# Side-chain substitutions in a minibinder against a MarR-type protein

The target was an HTH marR-type domain-containing protein.

Target sequence: MYQPTVNRELFDALSLVNRKLRAVFDARVKERGLTLSRARALFALTRKDGLNQRELADELDIETPTLVRLLDGMEKQGFIERRVEASDRRAKQIHMTEFGCSVADEILRLADEIRAEVLQGIDAAELAVTQRVVRAIADNVQSLARE

Starting binder sequence: SDDDFFYLLFSNAFNLALYAFSQGFSAEDVKEALKFYKENKSDFDYYDDDPNETYDAGYKFGKAVAEAFLKSKQ

Backbone model:
């Protein structure tokens, strides 16, 4: 039997977890001289190689001028380089530097540390089920967004 | 992977959906709200390269879009 009140409580809980995890992650990346946006950009670049500025802006769900300002800061920090493509001089391709890759790896380790701390004391079988369910929900939301 | 999950948690579309469903929106209304966001994206451009960003930014974003969507239906 479908219960709308139960659905609301589930999404309230997911929203609360999202807010708390975001706050923990933000505090931890700030300790390393990063902003949440720069960490997200490095995450995206590790996931999808060869992105140009427009593609990365789409991935981060921000406007291209906003991304350009973000990338200016990241370039100053030595995390990335931008190169004009020979086939399209307006399409700058974003490349992580060796230092940027090292920082991205550190951020990935940090995410692992946060996951371990947050999941401490929770039954492994229940975590496996929860992970499967949450991924299914996330996939369904992505499907709605693409329609 | 777990990295995909963390990435998704920062998604504007996901934050909007989480808020809307938490407020009792139907799946159809959530789909319409996501379309409304996509069509009006420049009105909700989230800038978070500020070291003073609060942990509530994603929730506040989702709420703002959902409320603007409901107002647009009047």
């Amino acid at each position: 039997m479908y219960q709308p009140t139960v659905n609301r409580e589930l999404f309230d809980a997911l929203s609360l977890v999202n807010r708390k995890l975001r706050a923990v992650f933000d505090a931890r990346v700030k300790e390393r001289g990063l902003t949440l946006s720069r960490a997200r950009a490095l995450f995206a670049l590790t996931r999808k190689d060869g992105l140009n500025q427009r593609e990365l802006a789409d991935e981060l769900d921000i406007e291209t001028p906003t991304l350009v300002r973000l990338l200016d800061g990241m370039e100053k920090q030595g995390f990335i380089e931008r190169r004009v493509e020979a086939s399209d001089r307006r399409a700058k391709q974003i490349h992580m530097t060796e230092f940027g890759c090292s920082v991205a790896d550190e951020i990935l380790r940090l995410a692992d540390e946060i996951r371990a701390e947050v999941l401490q004391g929770i039954d492994a079988a229940e975590l496996a089920v929860t992970q499967r369910v949450v991924r299914a929900i996330a996939d369904n939301v992505q499907s709605l967004a693409r329609e | 992977s777990d990295d995909d999950f963390f990435y998704l948690l920062f998604s504007n579309a996901f934050n909007l959906a989480l808020y809307a469903f938490s407020q009792g929106f139907s799946a159809e209304d959530v789909k319409e709200a996501l379309k409304f966001y996509k069509e009006n994206k420049s009105d909700f451009d989230y800038y978070d390269d500020d070291p003073n960003e609060t942990y509530d930014a994603g929730y506040k974003f989702g709420k703002a879009v959902a409320e603007a969507f409901l107002k647009s239906k009047q």

Every structure and every effect on binding described here was computed rather than measured.

## Trial 1: Y46F

Y46F: no appreciable change in predicted binding. Y46, in the binder's third helix, had hydrogen-bonded to target R22. Phenylalanine, which keeps the ring but lacks the hydroxyl, made no lasting contact with the target. The bond therefore seemed dispensable, although a new salt bridge from binder D3 to target R47 may have offset its loss. The starting design remained the incumbent, the best design so far.

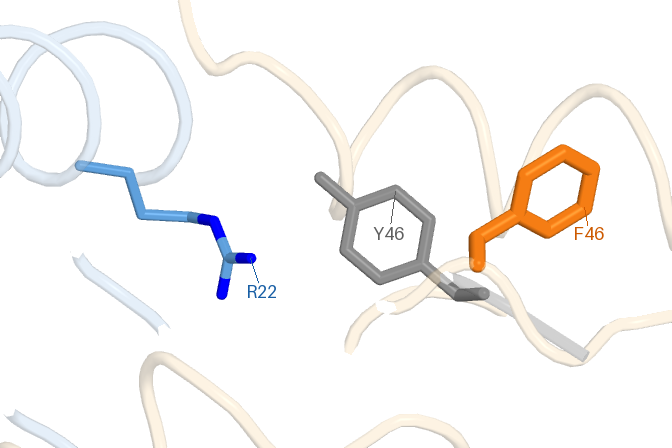
Y46F beside target R22, with the old side chain in gray, the new one in orange and the target residue in blue. In every panel, a dashed line is a polar contact in that particular model; the text follows the consensus of the predictions, so the two can differ.

## Trial 2: D2N and N15A

There was reason to expect that D2N with N15A made binding neither stronger nor weaker. Position 2, in the binder's first helix, only grazed the target with either side chain. In the second helix, alanine could not replace the hydrogen bond from N15 to target N18. Such bonds often contribute little because water competes for the same partners, which may have applied here. The incumbent stayed.

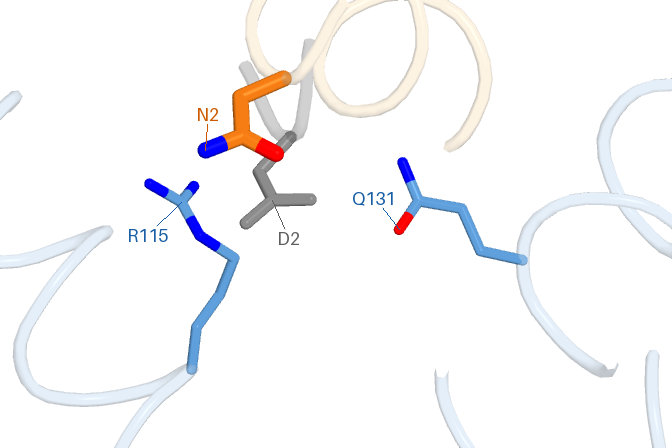
D2N with target R115 and Q131.

## Trial 3: D48F and Y55A

With D48F and Y55A, predicted affinity for the target improved. In the binder's third helix, F48 kept the aspartate's backbone hydrogen bond to target S37 and added packing against target S37, L60, I62 and L70. In the following loop, A55 still touched target A23 and gained a backbone hydrogen bond to target R22.

An aromatic ring plausibly suited that largely nonpolar patch better than a carboxylate, but neither substitution was tested alone. Both entered the incumbent.

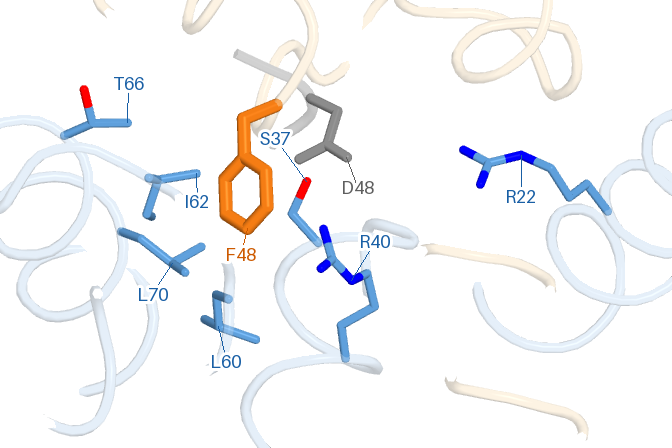
D48F among target S37, L60, I62, L70 and their neighbours.

## Trial 4: K31N and A57L

In modelled binding, the K31N and A57L variant underperformed the incumbent. K31, in the binder's third helix, had lain against target L144 and formed a salt bridge with target E147. The shorter, neutral asparagine kept only the L144 contact. Position 57, in the fourth helix, hardly reached target R22 before or after. The lost charge pair was the more visible candidate for the decline, and both substitutions were dropped.

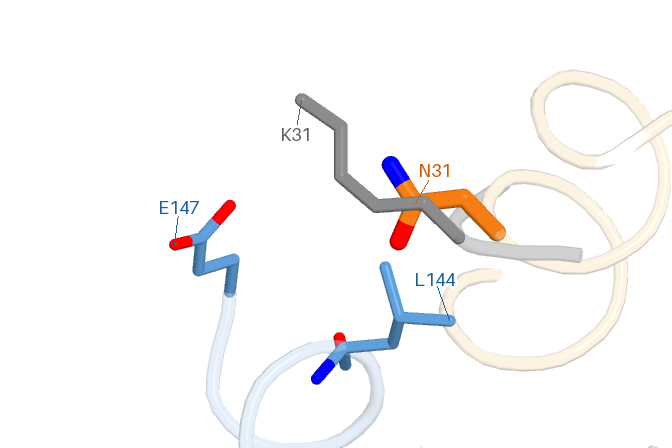
K31N with target L144 and E147.

## Trial 5: F21W and D49E

F21W with D49E: a worse binder, by prediction. In the binder's second helix, W21 kept its contact with target F11 and reached target V141, but neighbouring binder residues L18 and S22 lost packing, perhaps displaced by the larger ring. In the loop, E49 left target T35, S37, R38 and L70 for a hydrogen bond to target T66 and a salt bridge with target R69. The new contacts apparently did not repay those given up, and the incumbent stood.

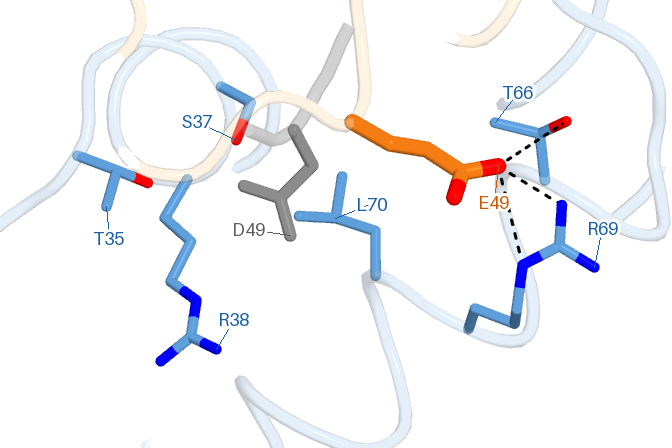
D49E with target T35, S37, R38, T66, R69 and L70.

## Trial 6: N12T and G58V

There was reason to expect that N12T with G58V made binding stronger. In the binder's second helix, T12 still hydrogen-bonded to target D61, though no longer to its backbone. In the fourth helix, V58 rested against target R22, which glycine had only brushed. Binder D2 and F5 also gained packing, while binder F48 lost some.

Valine can cover the nonpolar stem of an arginine, a plausible but unisolated source of the gain. Both substitutions were carried forward.

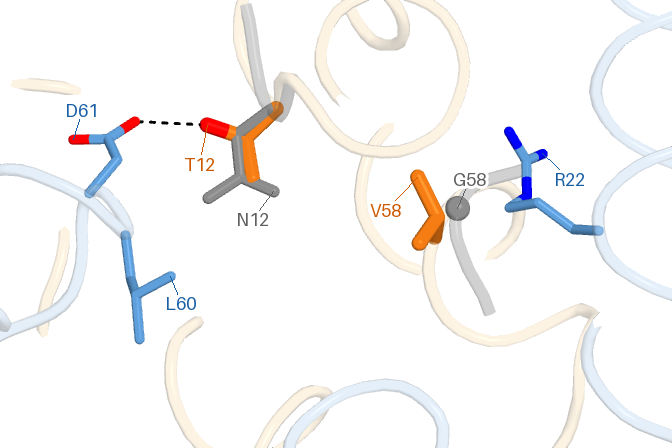
N12T and G58V with target R22, L60 and D61.

## Trial 7: D2W and L8W

With D2W and L8W, predicted affinity worsened sharply. Both lay in the binder's first helix. W2 spread over target F43, A111, D112 and R115, removing a like-charge approach to D112 but also a salt bridge with R115. W8 kept the leucine's contacts and added packing against target L14, V17 and N18. More contact did not mean a better fit, possibly because of the lost charge or the bulk of the indole rings. Neither was kept.

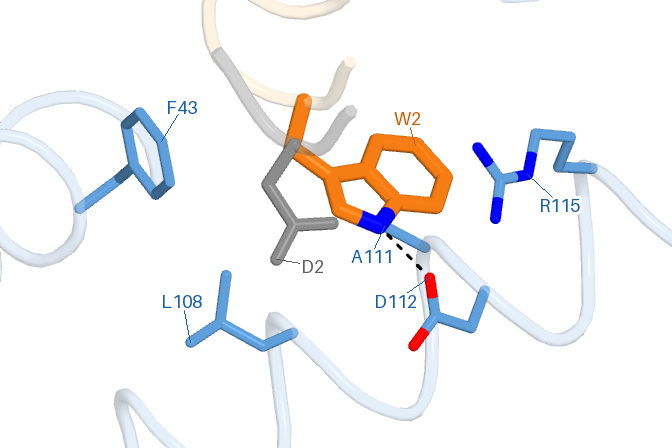
D2W with target F43, L108, A111, D112 and R115.

## Trial 8: Q23N

The Q23N variant's computed binding fell far below the incumbent's. Q23, in the binder's second helix, had only skimmed target R8, and asparagine, one methylene shorter, found no stable partner. Farther away, binder D2 and F6 lost some packing while F5 and K31 gained some. The local contacts did not explain so large a drop. Glutamine was retained.

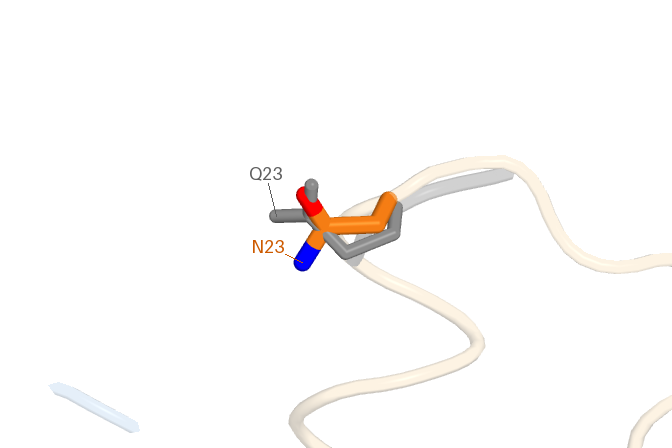
Q23N, with no target residue near enough to be drawn.

## Trial 9: K41M

K41M: a better binder, as modelled. K41, in the binder's third helix, had lain along target D61, I62 and E63 and formed a salt bridge with D61. Methionine kept the packing against I62 and E63, while binder K38 took over the salt bridge. A flexible nonpolar chain probably suited this spot, given that another lysine could supply the charge. M41 joined the incumbent.

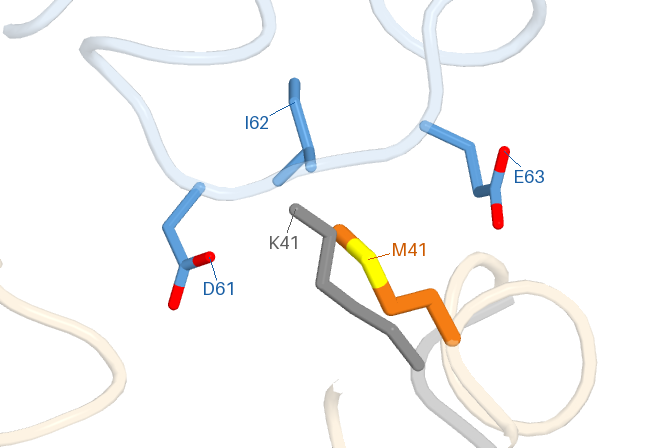
K41M with target D61, I62 and E63.

## Trial 10: D3F and T12N

There was reason to expect that D3F with T12N made binding much weaker. In the binder's first helix, phenylalanine gave up the salt bridge from D3 to target R47. Binder D4 switched to R47 from target R135, and binder D2 lost its bridge to target R115. N12 hydrogen-bonded to the backbone of target D61 and packed against that residue. Disruption of the first helix's charge pairs seemed the likelier cause, and the incumbent was unchanged.

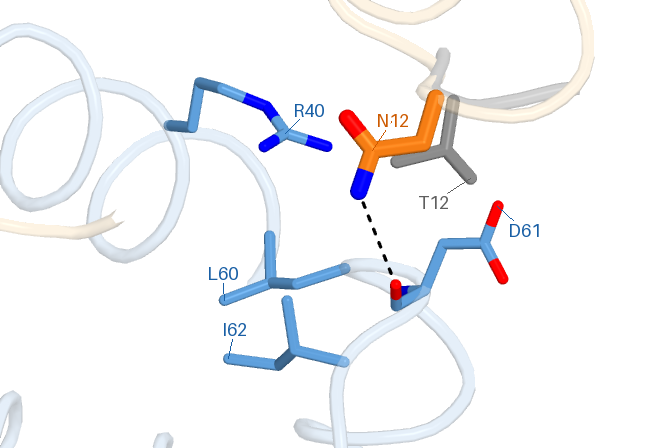
T12N with target R40, L60, D61 and I62.

## Trial 11: L9W and N15L

With L9W and N15L, computed affinity fell steeply. L9, in the binder's first helix, had nestled against target N18, L21 and R22. Tryptophan exchanged R22 for target V17, and its backbone hydrogen bond moved from R22 to N18. In the second helix, L15 could not reproduce the asparagine's hydrogen bonds to target N18 and R22. Both substitutions thus reduced contact with R22, which may have been costly. Both were discarded.

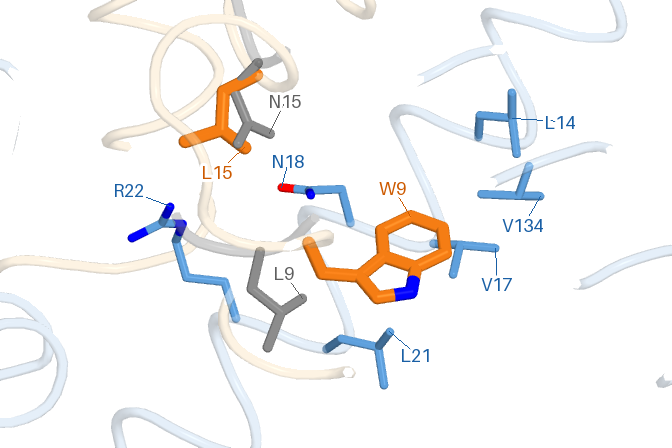
L9W and N15L with target L14, V17, N18, L21, R22 and V134.

## Trial 12: F6H and F48Y

The F6H and F48Y variant underperformed the incumbent by a wide margin in predicted binding. F6, in the binder's first helix, had occupied a nonpolar patch formed by target F25, F43, I107 and A111. The smaller, more polar histidine touched only F43.

In the third helix, Y48 stayed against target I62, reached target S37 and T66, and hydrogen-bonded to target R40. Poorer hydrophobic packing at position 6 offered a reasonable explanation, though the tyrosine could have contributed. Both phenylalanines stayed.

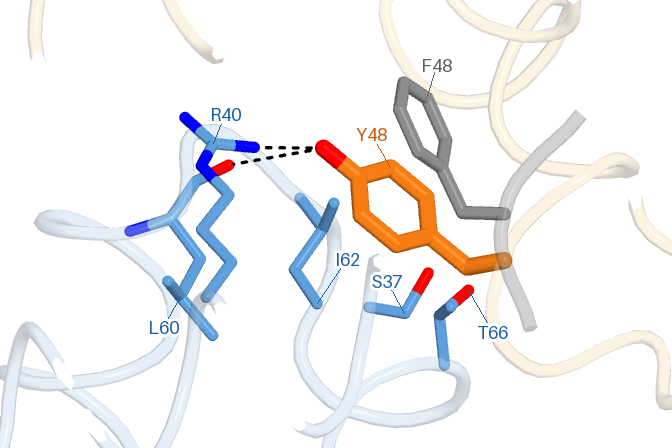
F48Y with target S37, R40, L60, I62 and T66.

## Trial 13: T12N, D50E and A57S

T12N, D50E and A57S together: a better predicted binder. In the binder's loop, D50 had scarcely reached target T35. The longer glutamate hydrogen-bonded to it, packed against target L70 and formed a salt bridge with target R38, taking over the last two contacts from binder D49. N12 again bonded to the backbone of target D61, and S57 had no persistent target contact.

The glutamate's reach was the most apparent explanation, though it was not tested alone. All three entered the incumbent. Because T12N was tolerated here, suspicion for the loss in trial 10 fell more heavily on D3F.

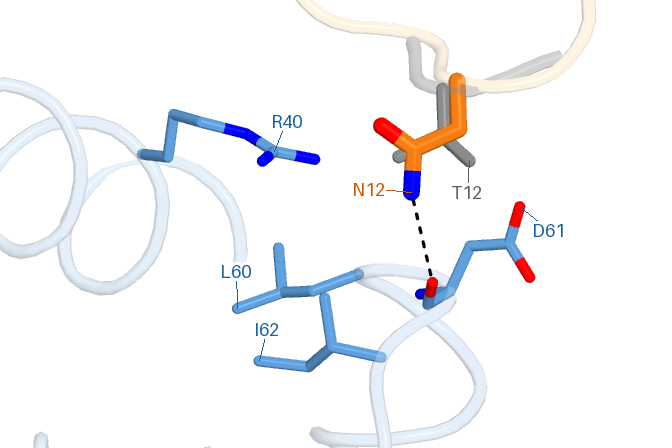
T12N beside target D61, with R40, L60 and I62 also drawn.

## Trial 14: L8S

There was reason to expect that L8S made binding weaker. L8, in the binder's first helix, had leaned on target V134 and made a backbone hydrogen bond to target N18. Serine kept neither contact, and neighbouring binder residues F5 and Y7 also lost packing. The small polar side chain probably could not seat this part of the helix as leucine had. The incumbent kept L8.

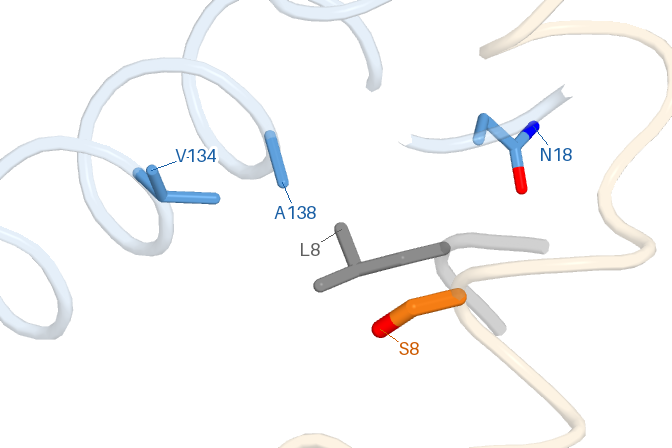
L8S with target N18, V134 and A138.

## Trial 15: L9F and K31L

With L9F and K31L, modelled affinity worsened greatly. In the binder's first helix, F9 still met target N18, L21 and R22 but lost the backbone hydrogen bond to R22, as tryptophan had. In the third helix, L31 touched target L144 and E147 but, like asparagine before it, could form no salt bridge. Either an oversized ring at 9 or the missing charge at 31 could have been responsible. Neither substitution was adopted.

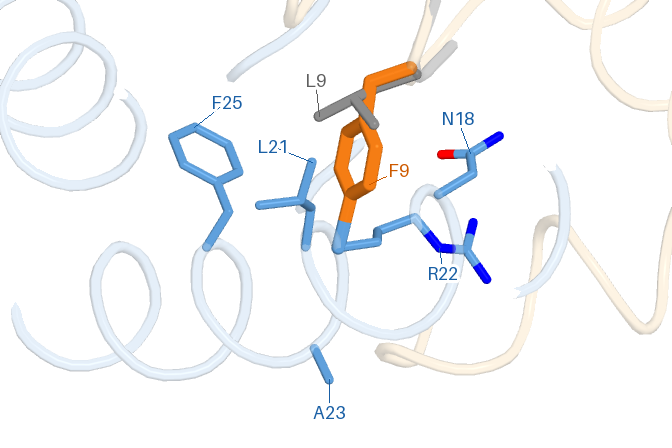
L9F with target N18, L21, R22, A23 and F25.

## Trial 16: D3F, S42D and A55Y

In predicted binding, the D3F, S42D and A55Y variant trailed far behind the incumbent. Binder F3 again gave up the salt bridge with target R47, this time settling against target V134 and R135. In the third helix, D42 placed a negative charge against target E63, itself acidic. In the loop, Y55 kept the alanine's contacts with target A23 and D26 and added a backbone hydrogen bond to target R22. Poorer charge matching was a plausible cause, but the effects could not be separated. All three were rejected.

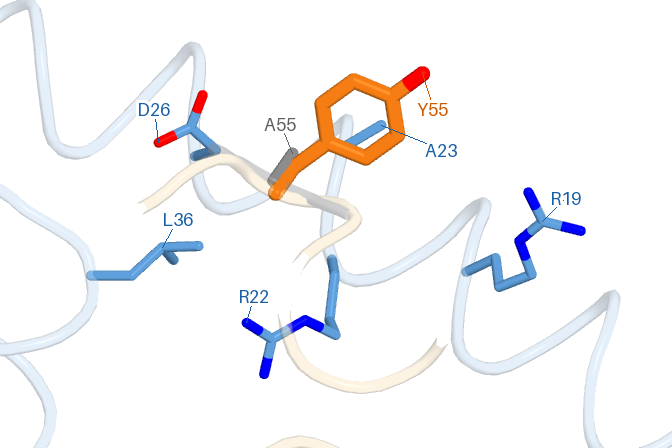
A55Y with target R19, R22, A23, D26 and L36.

## The final design

The best design overall was the incumbent from trial 13, predicted to bind far better than the start. It carried K41M, D48F, D50E, Y55A, A57S and G58V, with position 12 back at asparagine.

Final binder sequence: SDDDFFYLLFSNAFNLALYAFSQGFSAEDVKEALKFYKENMSDFDYYFDEPNETADSVYKFGKAVAEAFLKSKQ

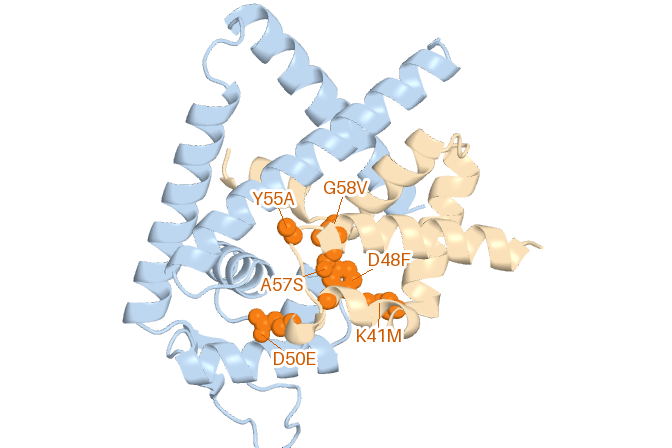
The whole final complex, with the target in pale blue, the binder in pale orange and side chains that differ from the start as orange spheres.

## What this target wants from a binder

The predictions favored a first helix that began acidic and continued hydrophobic. Binder D2, D3 and D4 paired with target R115, R47 and R135, respectively. Binder F5, F6 and F10 gathered around target F25, while leucines at 8 and 9 met target V134 and L21. Along the second and third helices, binder F14, L18, F21 and L34 covered a nonpolar surface that included target F11, V141 and L144, although of these only position 21 was varied.

Elsewhere, the favored designs placed methionine at 41 and phenylalanine at 48 against target I62, and valine at 58 against target R22. They had a small residue at 55, lysine at 31 for target E147, and glutamate at 50 to reach target R38. Among the gains, only K41M was isolated, so the others are best read as parts of combinations.

The predictions disfavored serine at binder position 8 and, for unclear reasons, shortening Q23. They also went against combinations that removed the charge at 3 or 31, put histidine at 6, or introduced larger aromatic side chains at 2, 8, 9 or 21. Matching size and charge to each patch appeared to matter more than adding contacts.